A binder for this Bola-like protein from Ascomycota has to cover mixed chemistry. The site combines helices, strands and loops, and it places charged side chains, which are costly to pull out of water, beside nonpolar ones. How can one small protein suit both? Every structure and binding effect described here is calculated, and none is measured.

Target sequence, possibly one domain of the protein: MSARTDTEAAQVQAASGVTIEGLRKKLEEQLDATYVEIEDMSGGCGQMFQAIIVSPQFAKKTTLARHRLVNGILKEEIAAIHAWTPKCHTPEEWEKKKPQA

Starting minibinder, 81 residues: SDDEVDIVFDQILEFGEVAKGMPSAEEEGKELIKLVKAMKKKSSKTKKEFLKALREIQKNPDMTDFELLKAILDLLKKFLN

A model of the two together, with the target as the first chain:
Amino acid sequence: MSARTDTEAAQVQAASGVTIEGLRKKLEEQLDATYVEIEDMSGGCGQMFQAIIVSPQFAKKTTLARHRLVNGILKEEIAAIHAWTPKCHTPEEWEKKKPQA
Amino acid sequence: SDDEVDIVFDQILEFGEVAKGMPSAEEEGKELIKLVKAMKKKSSKTKKEFLKALREIQKNPDMTDFELLKAILDLLKKFLN
């Protein structure tokens, strides 16, 4: 056990009950996400996630509106965790961003 | 329009409230809320100029929510100084 000042946020937090599978499923069902990449940055504790979310529902929306849409869908999950840091792309944007094979 | 201005500021407040509820972004969320409330007291012209600059920031879709939060904070500070 570490006694660092911010260790309590990382060490005291029991498993949140939030899983990558659960997050992915909600995003696929409620956002029509066509690609979801999620990484648990908390060593499997389900407390800190980074994500790439690709959805046609982001089309014609500002970046703020995209994050607001995701936050609304995942309201309960976000309230239960330490950090949620997604990037939100349209399929067109995502195709342009990734390297071509 | 003036209604669009109010809607966007309320959306930024909501964004700050979500951030405040996460330990990783609590301080930034608190600051965002504070600065947005100050910005809402500014003239309609100033608020519309802010929204124009905000639209320019939002042309970059390759930002995380935290990066967007910090960009909005920096913009608010520039307009409030």
């Amino acid at each position: 056990m570490s006694a660092r000042t911010d260790t309590e946020a990382a060490q005291v937090q029991a498993a949140s009950g939030v899983t990558i599978e659960g997050l992915r499923k909600k995003l696929e069902e409620q956002l029509d996400a066509t690609y979801v990449e999620i990484e648990d940055m908390s060593g499997g504790c389900g407390q800190m996630f980074q994500a790439i979310i690709v959805s046609p529902q982001f089309a014609k929306k500002t970046t703020l509106a995209r994050h607001r849409l995701v936050n609304g869908i995942l309201k309960e999950e976000i309230a239960a965790i330490h950090a949620w840091t997604p990037k939100c792309h349209t399929p067109e944007e995502w195709e342009k961003k990734k390297p071509q094979a | 329009s003036d209604d669009e201005v109010d809607i966007v500021f309320d959306q930024i407040l909501e964004f700050g409230e979500v951030a405040k509820g996460m330990p990783s972004a609590e301080e930034e969320g608190k600051e965002l809320i504070k600065l947005v409330k100050a910005m809402k007291k500014k003239s309609s012209k100033t608020k519309k100029e802010f929204l124009k600059a905000l639209r320019e920031i939002q042309k970059n879709p390759d930002m995380t929510d935290f990066e967007l939060l910090k960009a909005i904070l920096d913009l608010l500070k520039k307009f409030l100084n």

Each mutant is made from the template, the best design so far, and compared with it. All mutations are in the binder.

## Mutant 1

What's the binding outcome of F to L at position 15?

Prediction: A reduction. In the binder's first helix, F15 rests against the target's L64, which leucine only grazes. The binder's Q11 and Q58 pick up contact with that residue, while its S24 loses the target's A83. In this template, the larger ring probably covers the nonpolar spot better.

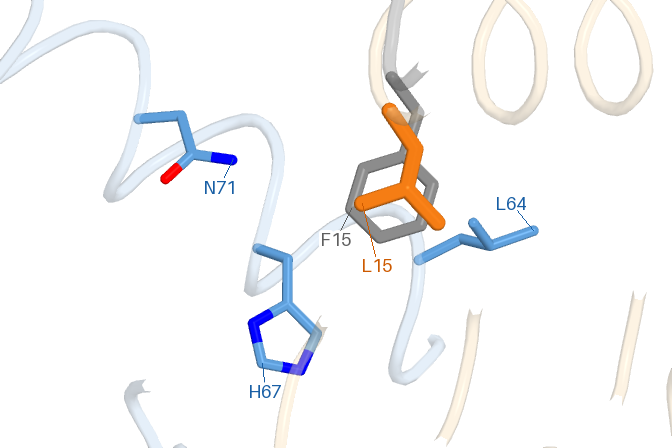
F to L at position 15 near the target's L64, H67 and N71, with the old side chain gray, the new one orange and target residues blue. In every panel, a dashed line is a polar contact in that particular model; the discussion ignores those that don't recur across predictions.

## Mutant 2

Do S to A at position 24 and M to L at position 63 strengthen, weaken or preserve binding?

Prediction: They strengthen it, by this estimate, and become part of the template. Both lie in binder loops. A24 gives up serine's extra hydrogen bond to the target's H82 but keeps the backbone pairing with it and the packing on H82 and A83. The binder's L63 retains methionine's backbone hydrogen bond to the target's H67. These contacts neither explain the gain nor show which mutation supplies it.

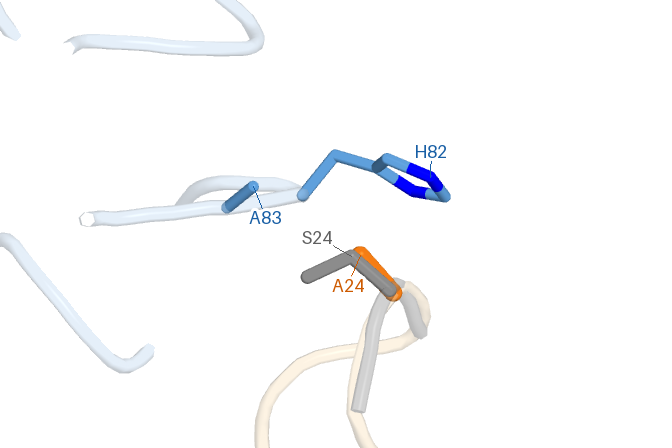
S to A at position 24, with the target's H82 and A83.

## Mutant 3

Should L to F at position 63 be considered a gain-of-binding mutation?

Prediction: No, it is expected to lose binding. Either residue bonds to the target's H67 through its backbone, so the contacts leave the loss unexplained. The ring may suit the binder's own loop less well.

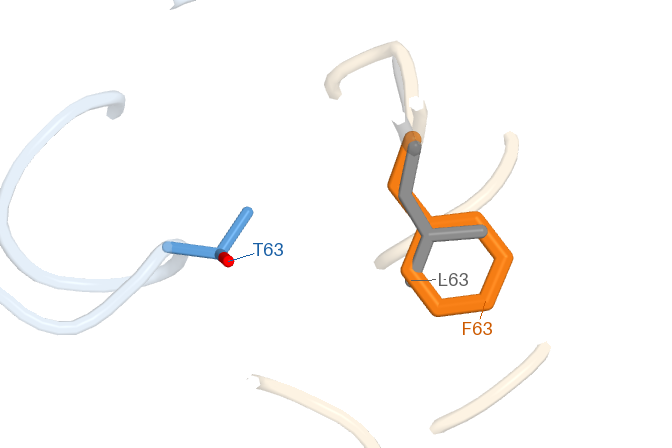
L to F at position 63, with the target's T63.

## Mutant 4

How does binding respond to V to I at position 18?

Prediction: A reduction. From the first helix, valine just brushes the target's N71 and I78. Isoleucine packs against N71, and the binder's E14 gains packing on the target's R68. Added contact need not help, perhaps because here it presses a nonpolar group against a polar amide.

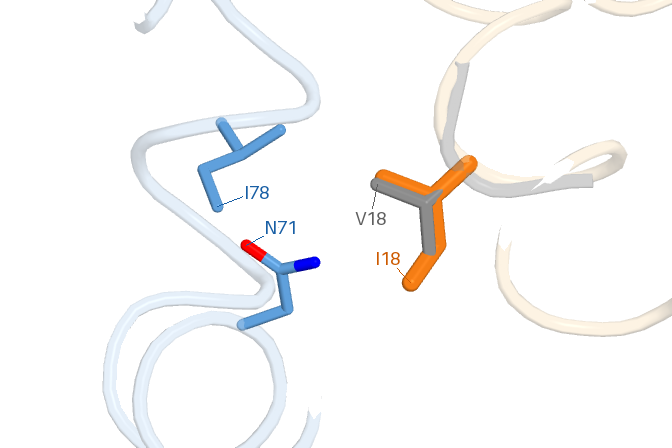
V to I at position 18, with the target's N71 and I78.

## Mutant 5

What is your best estimate for Q to R at position 11 together with L to F at position 68?

Prediction: Binding weakens greatly, and the mutant cannot be placed reliably on the target. In the template, the binder's Q11 lies against the target's R68, and L68 in its fourth helix against the target's T63 and L64. Charge repulsion from arginine or crowding by the ring could each be responsible.

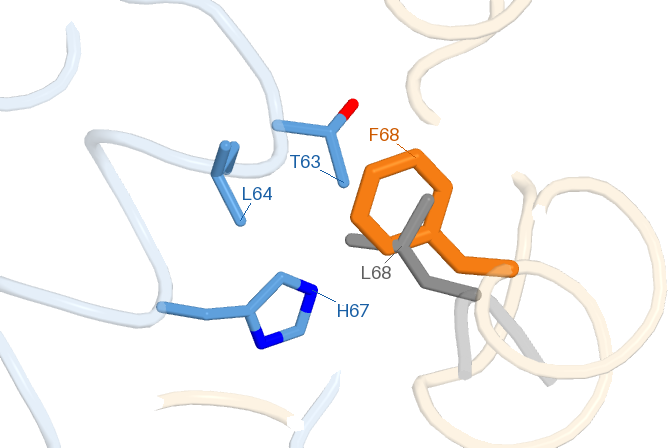
L to F at position 68, with the target's T63, L64 and H67.

## Mutant 6

Do N to S at position 60 and D to Q at position 62 make a gain-of-binding variant?

Prediction: No, a large loss is expected. Loop position 60 hardly meets the target's T63 either way. The binder's D62, however, forms salt bridges with the target's K87 and K97, whereas neutral glutamine leaves K87 and offers K97 a hydrogen bond and packing. The binder's D65 also loses its backbone pairing with the target's P86. The missing charge is the likelier cause, though it is not tested alone.

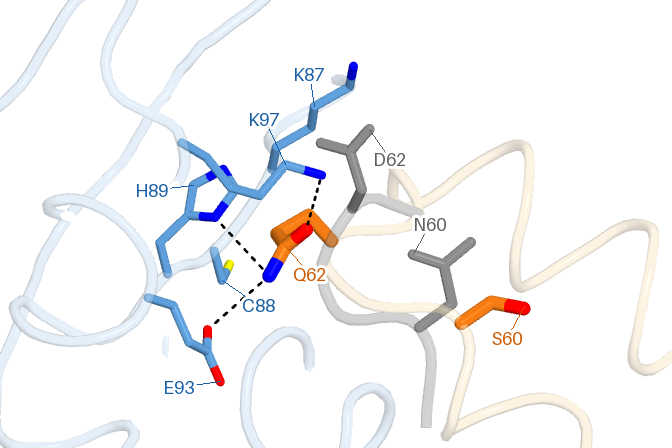
D to Q at position 62 and N to S at position 60, with the target's K87, H89, E93 and K97.

## Mutant 7

What's the binding outcome of Q to N at position 58?

Prediction: An improvement, which the template adopts. In the third helix, glutamine hydrogen-bonds to the target's T62, T63 and L64. Asparagine gives up the T62 bond and the packing on T63, keeps the other bonds, and adds a backbone-to-backbone bond with T63. The shorter side chain plausibly lets the two main chains meet.

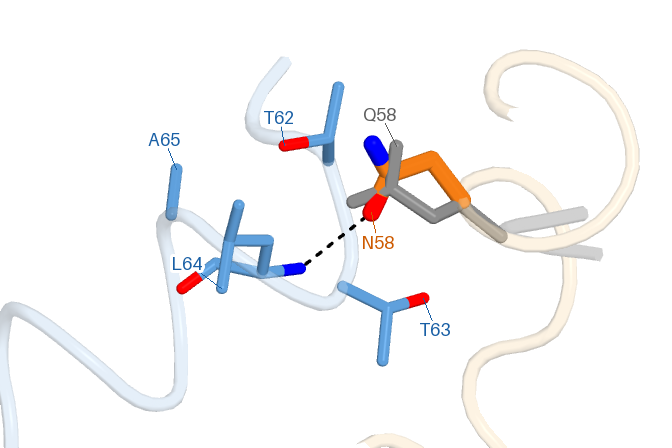
Q to N at position 58, with the target's T62, T63 and L64.

## Mutant 8

Does T to F at position 64 strengthen, weaken or preserve binding?

Prediction: It weakens it sharply, by this estimate. This loop threonine sits on the target's P86 and K87, while the ring touches Q50 and K87. Other contacts shift too: the binder's L63 loses its bond to the target's H67, and its A24 stops packing on H82. So much bulk beside the strand seems to unsettle the wider interface.

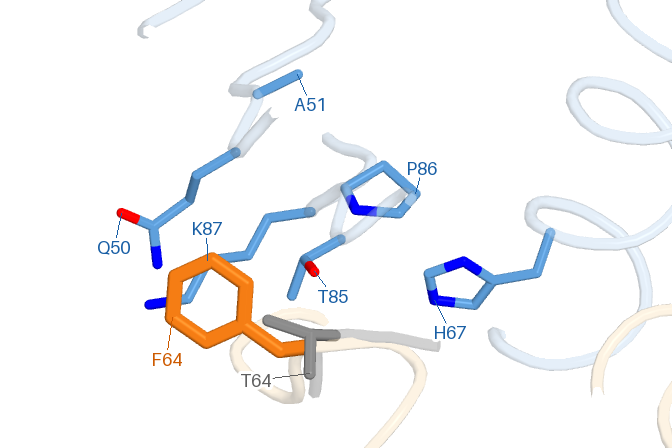
T to F at position 64, with the target's Q50, T85, P86 and K87.

## Mutant 9

Should A to R at position 24 count as a gain of binding?

Prediction: No, binding is expected to fall. Arginine keeps the backbone pairing with the target's H82 and the contact with A83, but no longer packs on H82. A compact side chain apparently nestles here better than a long, charged one.

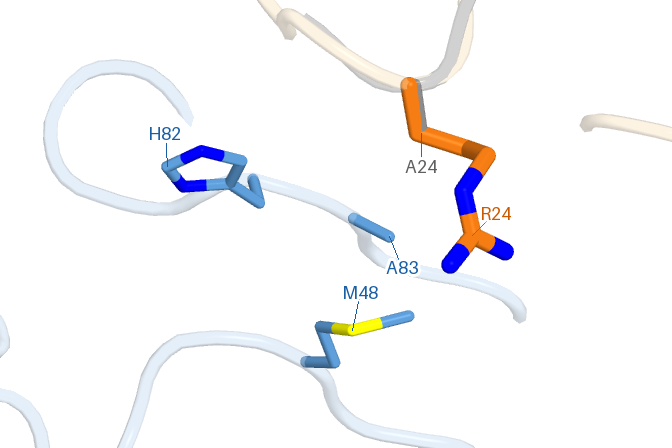
A to R at position 24, with the target's M48, H82 and A83.

## Mutant 10

What happens to binding with E to Q at position 14?

Prediction: A large reduction. This first-helix glutamate forms a salt bridge with the target's R68, and glutamine makes only a hydrogen bond. The binder's T64 also slips off the target's P86. Since the two side chains are almost the same shape, the negative charge is probably what matters.

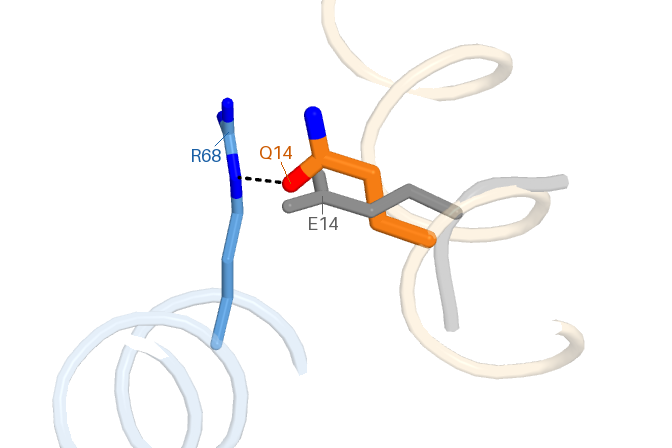
E to Q at position 14, with the target's R68.

## Mutant 11

How would you estimate the effect of M to A at position 22 plus L to F at position 68?

Prediction: Binding weakens greatly, and no dependable bound arrangement emerges. The binder's loop residue M22 covers the target's I78, A83 and W84, a nonpolar patch that alanine is likely too short to fill. Yet the binder's F68 also appears in mutant 5, with the same result, so either mutation could be the cause.

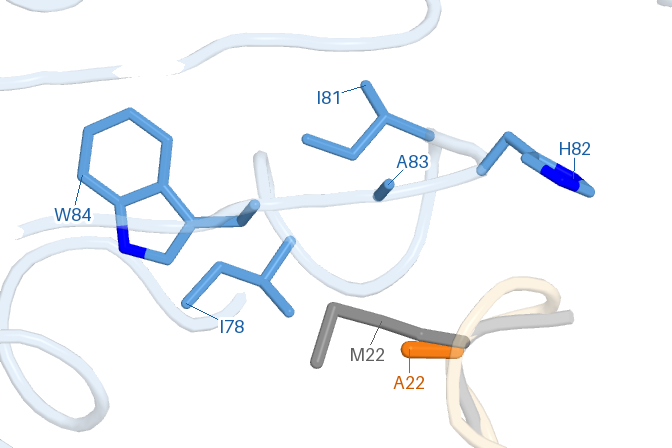
M to A at position 22, overlaid on the earlier design's pose, with the target's I78, A83 and W84.

## Mutant 12

Is V to I at position 18 with T to N at position 64 a gain-of-binding combination?

Prediction: No, it is expected to lose binding. Both residues at position 18 pack on the target's N71. Asparagine keeps threonine's contact with the target's K87 and trades P86 for T85, while the binder's D65 and L68 gain contacts with H67. Isoleucine fares worse alone in mutant 4, so it may account for this loss too.

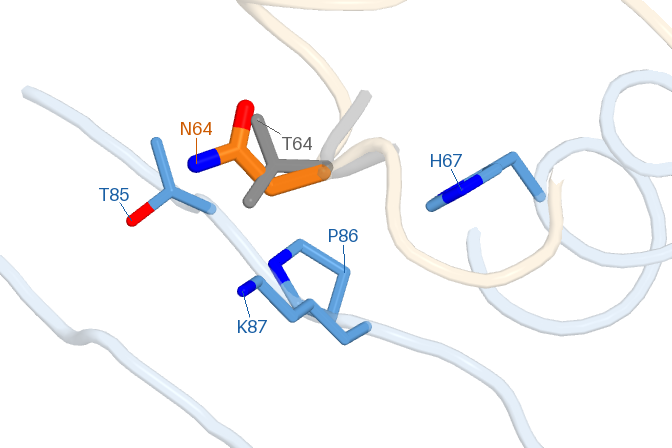
T to N at position 64, with the target's H67, T85, P86 and K87.

## Mutant 13

What's the binding outcome of Q to L at position 11 and A to V at position 24?

Prediction: A large reduction. The binder's L11 keeps glutamine's contact with the target's R68 and adds L64. V24, however, has no lasting hold on the target, forfeiting alanine's backbone pairing with H82 and its packing. Valine's branch close to the main chain may obstruct that pairing, although leucine's share is unknown.

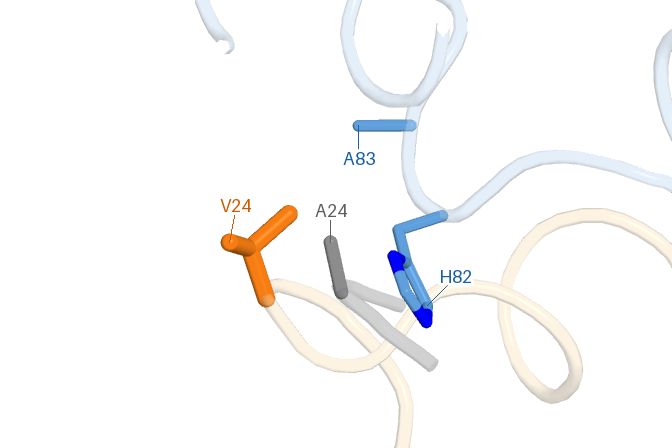
A to V at position 24, with the target's H82 and A83.

## Mutant 14

Do T to N at position 64 and D to L at position 65 strengthen, weaken or preserve binding?

Prediction: They strengthen it, by this estimate, and both are carried forward. N64 again lies on the target's T85 and K87. In the fourth helix, aspartate packs on the target's H67 and P86; leucine leaves H67 but stays on P86 and pairs with its backbone. The binder's L68 takes up contact with H67. Removing a partly buried charge may help, but leucine is never tried without N64.

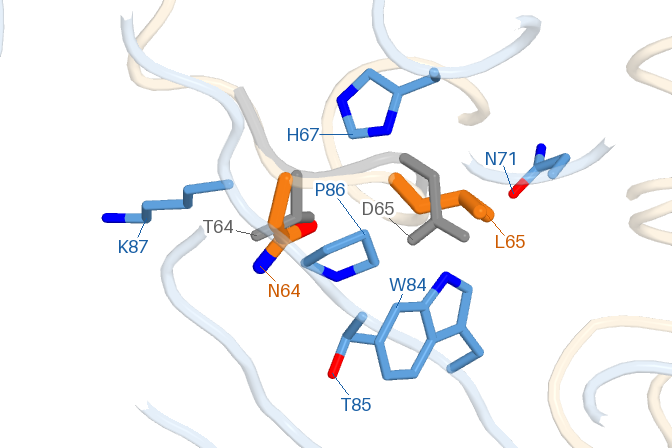
D to L at position 65 and T to N at position 64, with the target's H67, T85, P86 and K87.

## Mutant 15

Should N to D at position 60 with P to K at position 61 be considered a gain-of-binding variant?

Prediction: No, the expected effect is about neutral, and the template stays. Position 60 keeps its backbone bond to the target's T63. Next along the loop, proline touches the target's E93, and lysine also reaches T62, T63 and R66. The binder's D62 gains a salt bridge with K87, but placing lysine near the positive R66 may offset the additions.

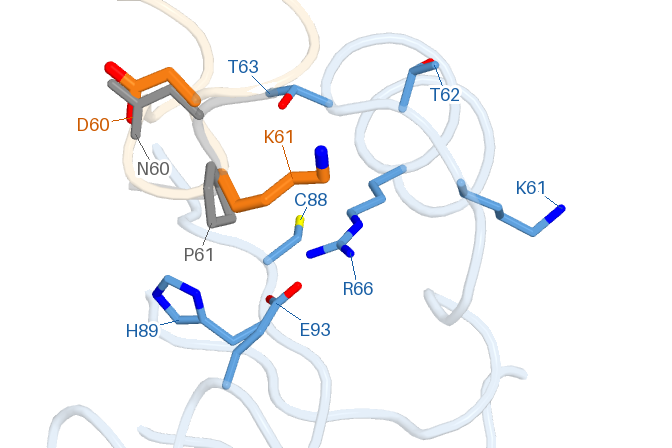
P to K at position 61 and N to D at position 60, with the target's T62, T63, R66 and E93.

## Mutant 16

How does binding respond to F to L at position 15 and G to Q at position 21?

Prediction: No meaningful shift, so neither is kept. Leucine again loosens the contact with the target's L64. Farther along the first helix, glutamine reaches the target's A79, where glycine has no stable contact. That may compensate, or this template may tolerate leucine better than the starting design does.

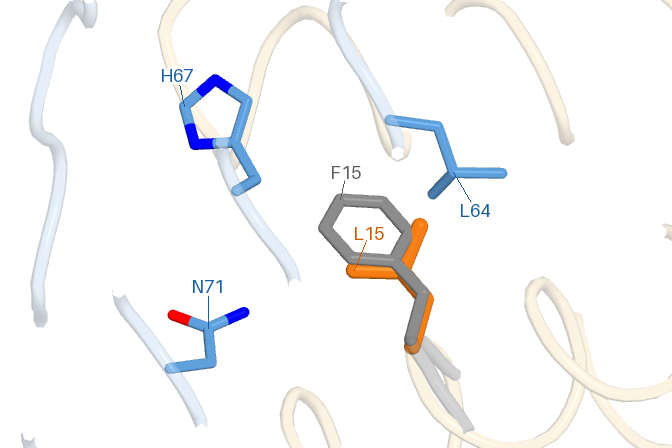
F to L at position 15, with the target's L64, H67 and N71.

## Mutant 17

What is your best estimate for I to V at position 12 with F to L at position 15?

Prediction: Binding is roughly preserved, and the template is unchanged. Position 12, in the first helix, only skims the target's L64 either way. This time L15 packs on that residue as phenylalanine does, which suggests that nonpolar coverage matters more than the ring itself.

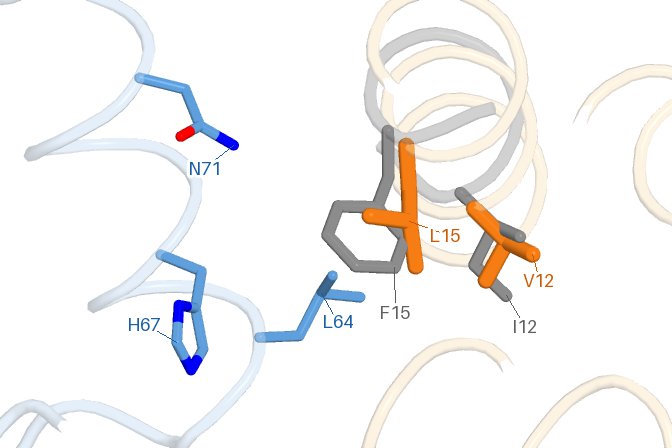
F to L at position 15 and I to V at position 12, with the target's L64, H67 and N71.

## Mutant 18

Do I to L at position 12 and L to I at position 65 yield a gain of binding?

Prediction: No, a loss is expected. The binder's L12 makes firmer contact with the target's L64. Its I65 packs on the target's T85 and P86 but lacks leucine's backbone pairing with P86. As at position 24, a branch near the main chain may interfere, though the two mutations are not separated.

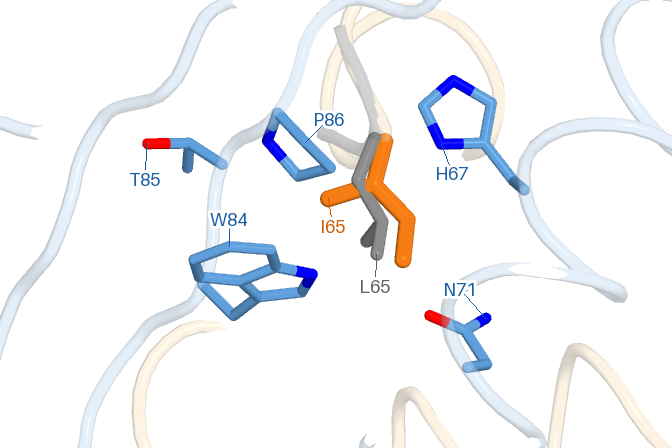
L to I at position 65, with the target's H67, W84, T85 and P86.

## Mutant 19

What's the binding outcome of Q to E at position 11 and N to E at position 58?

Prediction: A reduction. E11 adds a salt bridge with the target's R68. E58 behaves like the original glutamine, bonding to the target's T62 but losing the backbone pairing with T63. The binder's N60 and L63 also lose their backbone bonds to the target's T63 and H67. The longer residue at position 58 probably costs more than the new salt bridge returns.

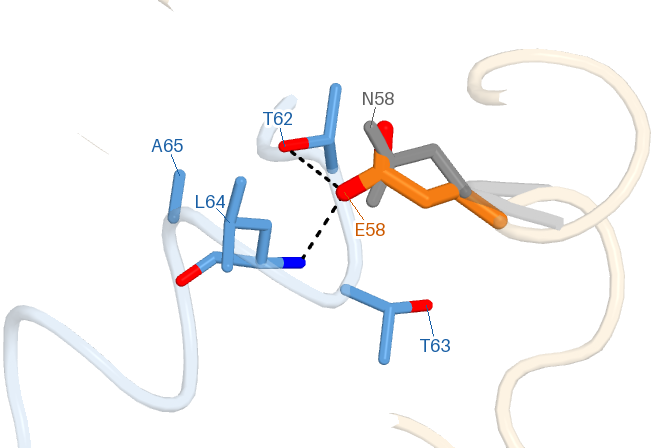
N to E at position 58, with the target's T62, T63 and L64.

## What this target favors

The best design is mutant 14: SDDEVDIVFDQILEFGEVAKGMPAAEEEGKELIKLVKAMKKKSSKTKKEFLKALREINKNPDLNLFELLKAILDLLKKFLN

It carries A24, N58, L63, N64 and L65, and is predicted to bind far better than the start, with a confidently modelled interface.

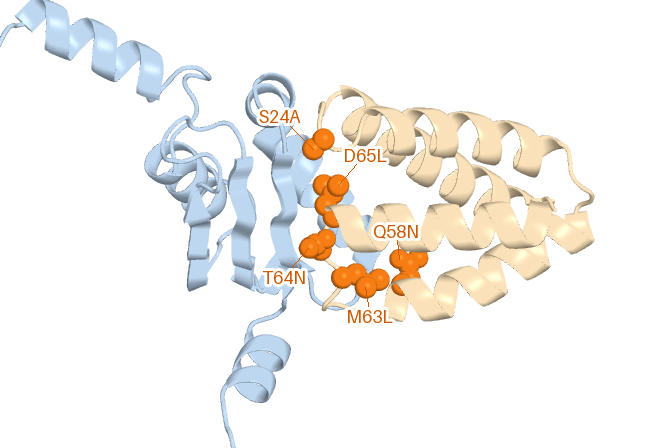
The final complex, with the target pale blue, the binder pale orange and side chains that differ from the start as orange spheres.

The predictions favor close backbone pairing at three places: binder position 24 with the target's H82, 58 with T63, and 65 with P86. Alanine, asparagine and leucine suit these positions respectively, the last in company with N64. They also favor acidic residues facing the target's positive charges, most clearly the binder's E14 opposite R68, and probably its D62 near K87 and K97.

Nonpolar side chains complete the modelled interface. The binder's F15, or leucine in some settings, covers the target's L64; its M22 lies over I78, A83 and W84; and its L68 meets T63, L64 and H67.

The predictions argue against neutralizing the binder's E14, lengthening its residues 18, 24 or 58, and putting phenylalanine at its positions 63 or 64. On evidence from paired mutations only, they also discourage F68, V24, I65 and A22, or removing the charge at 62. Extra contacts are no reason to accept a side chain that disturbs the backbone pairings.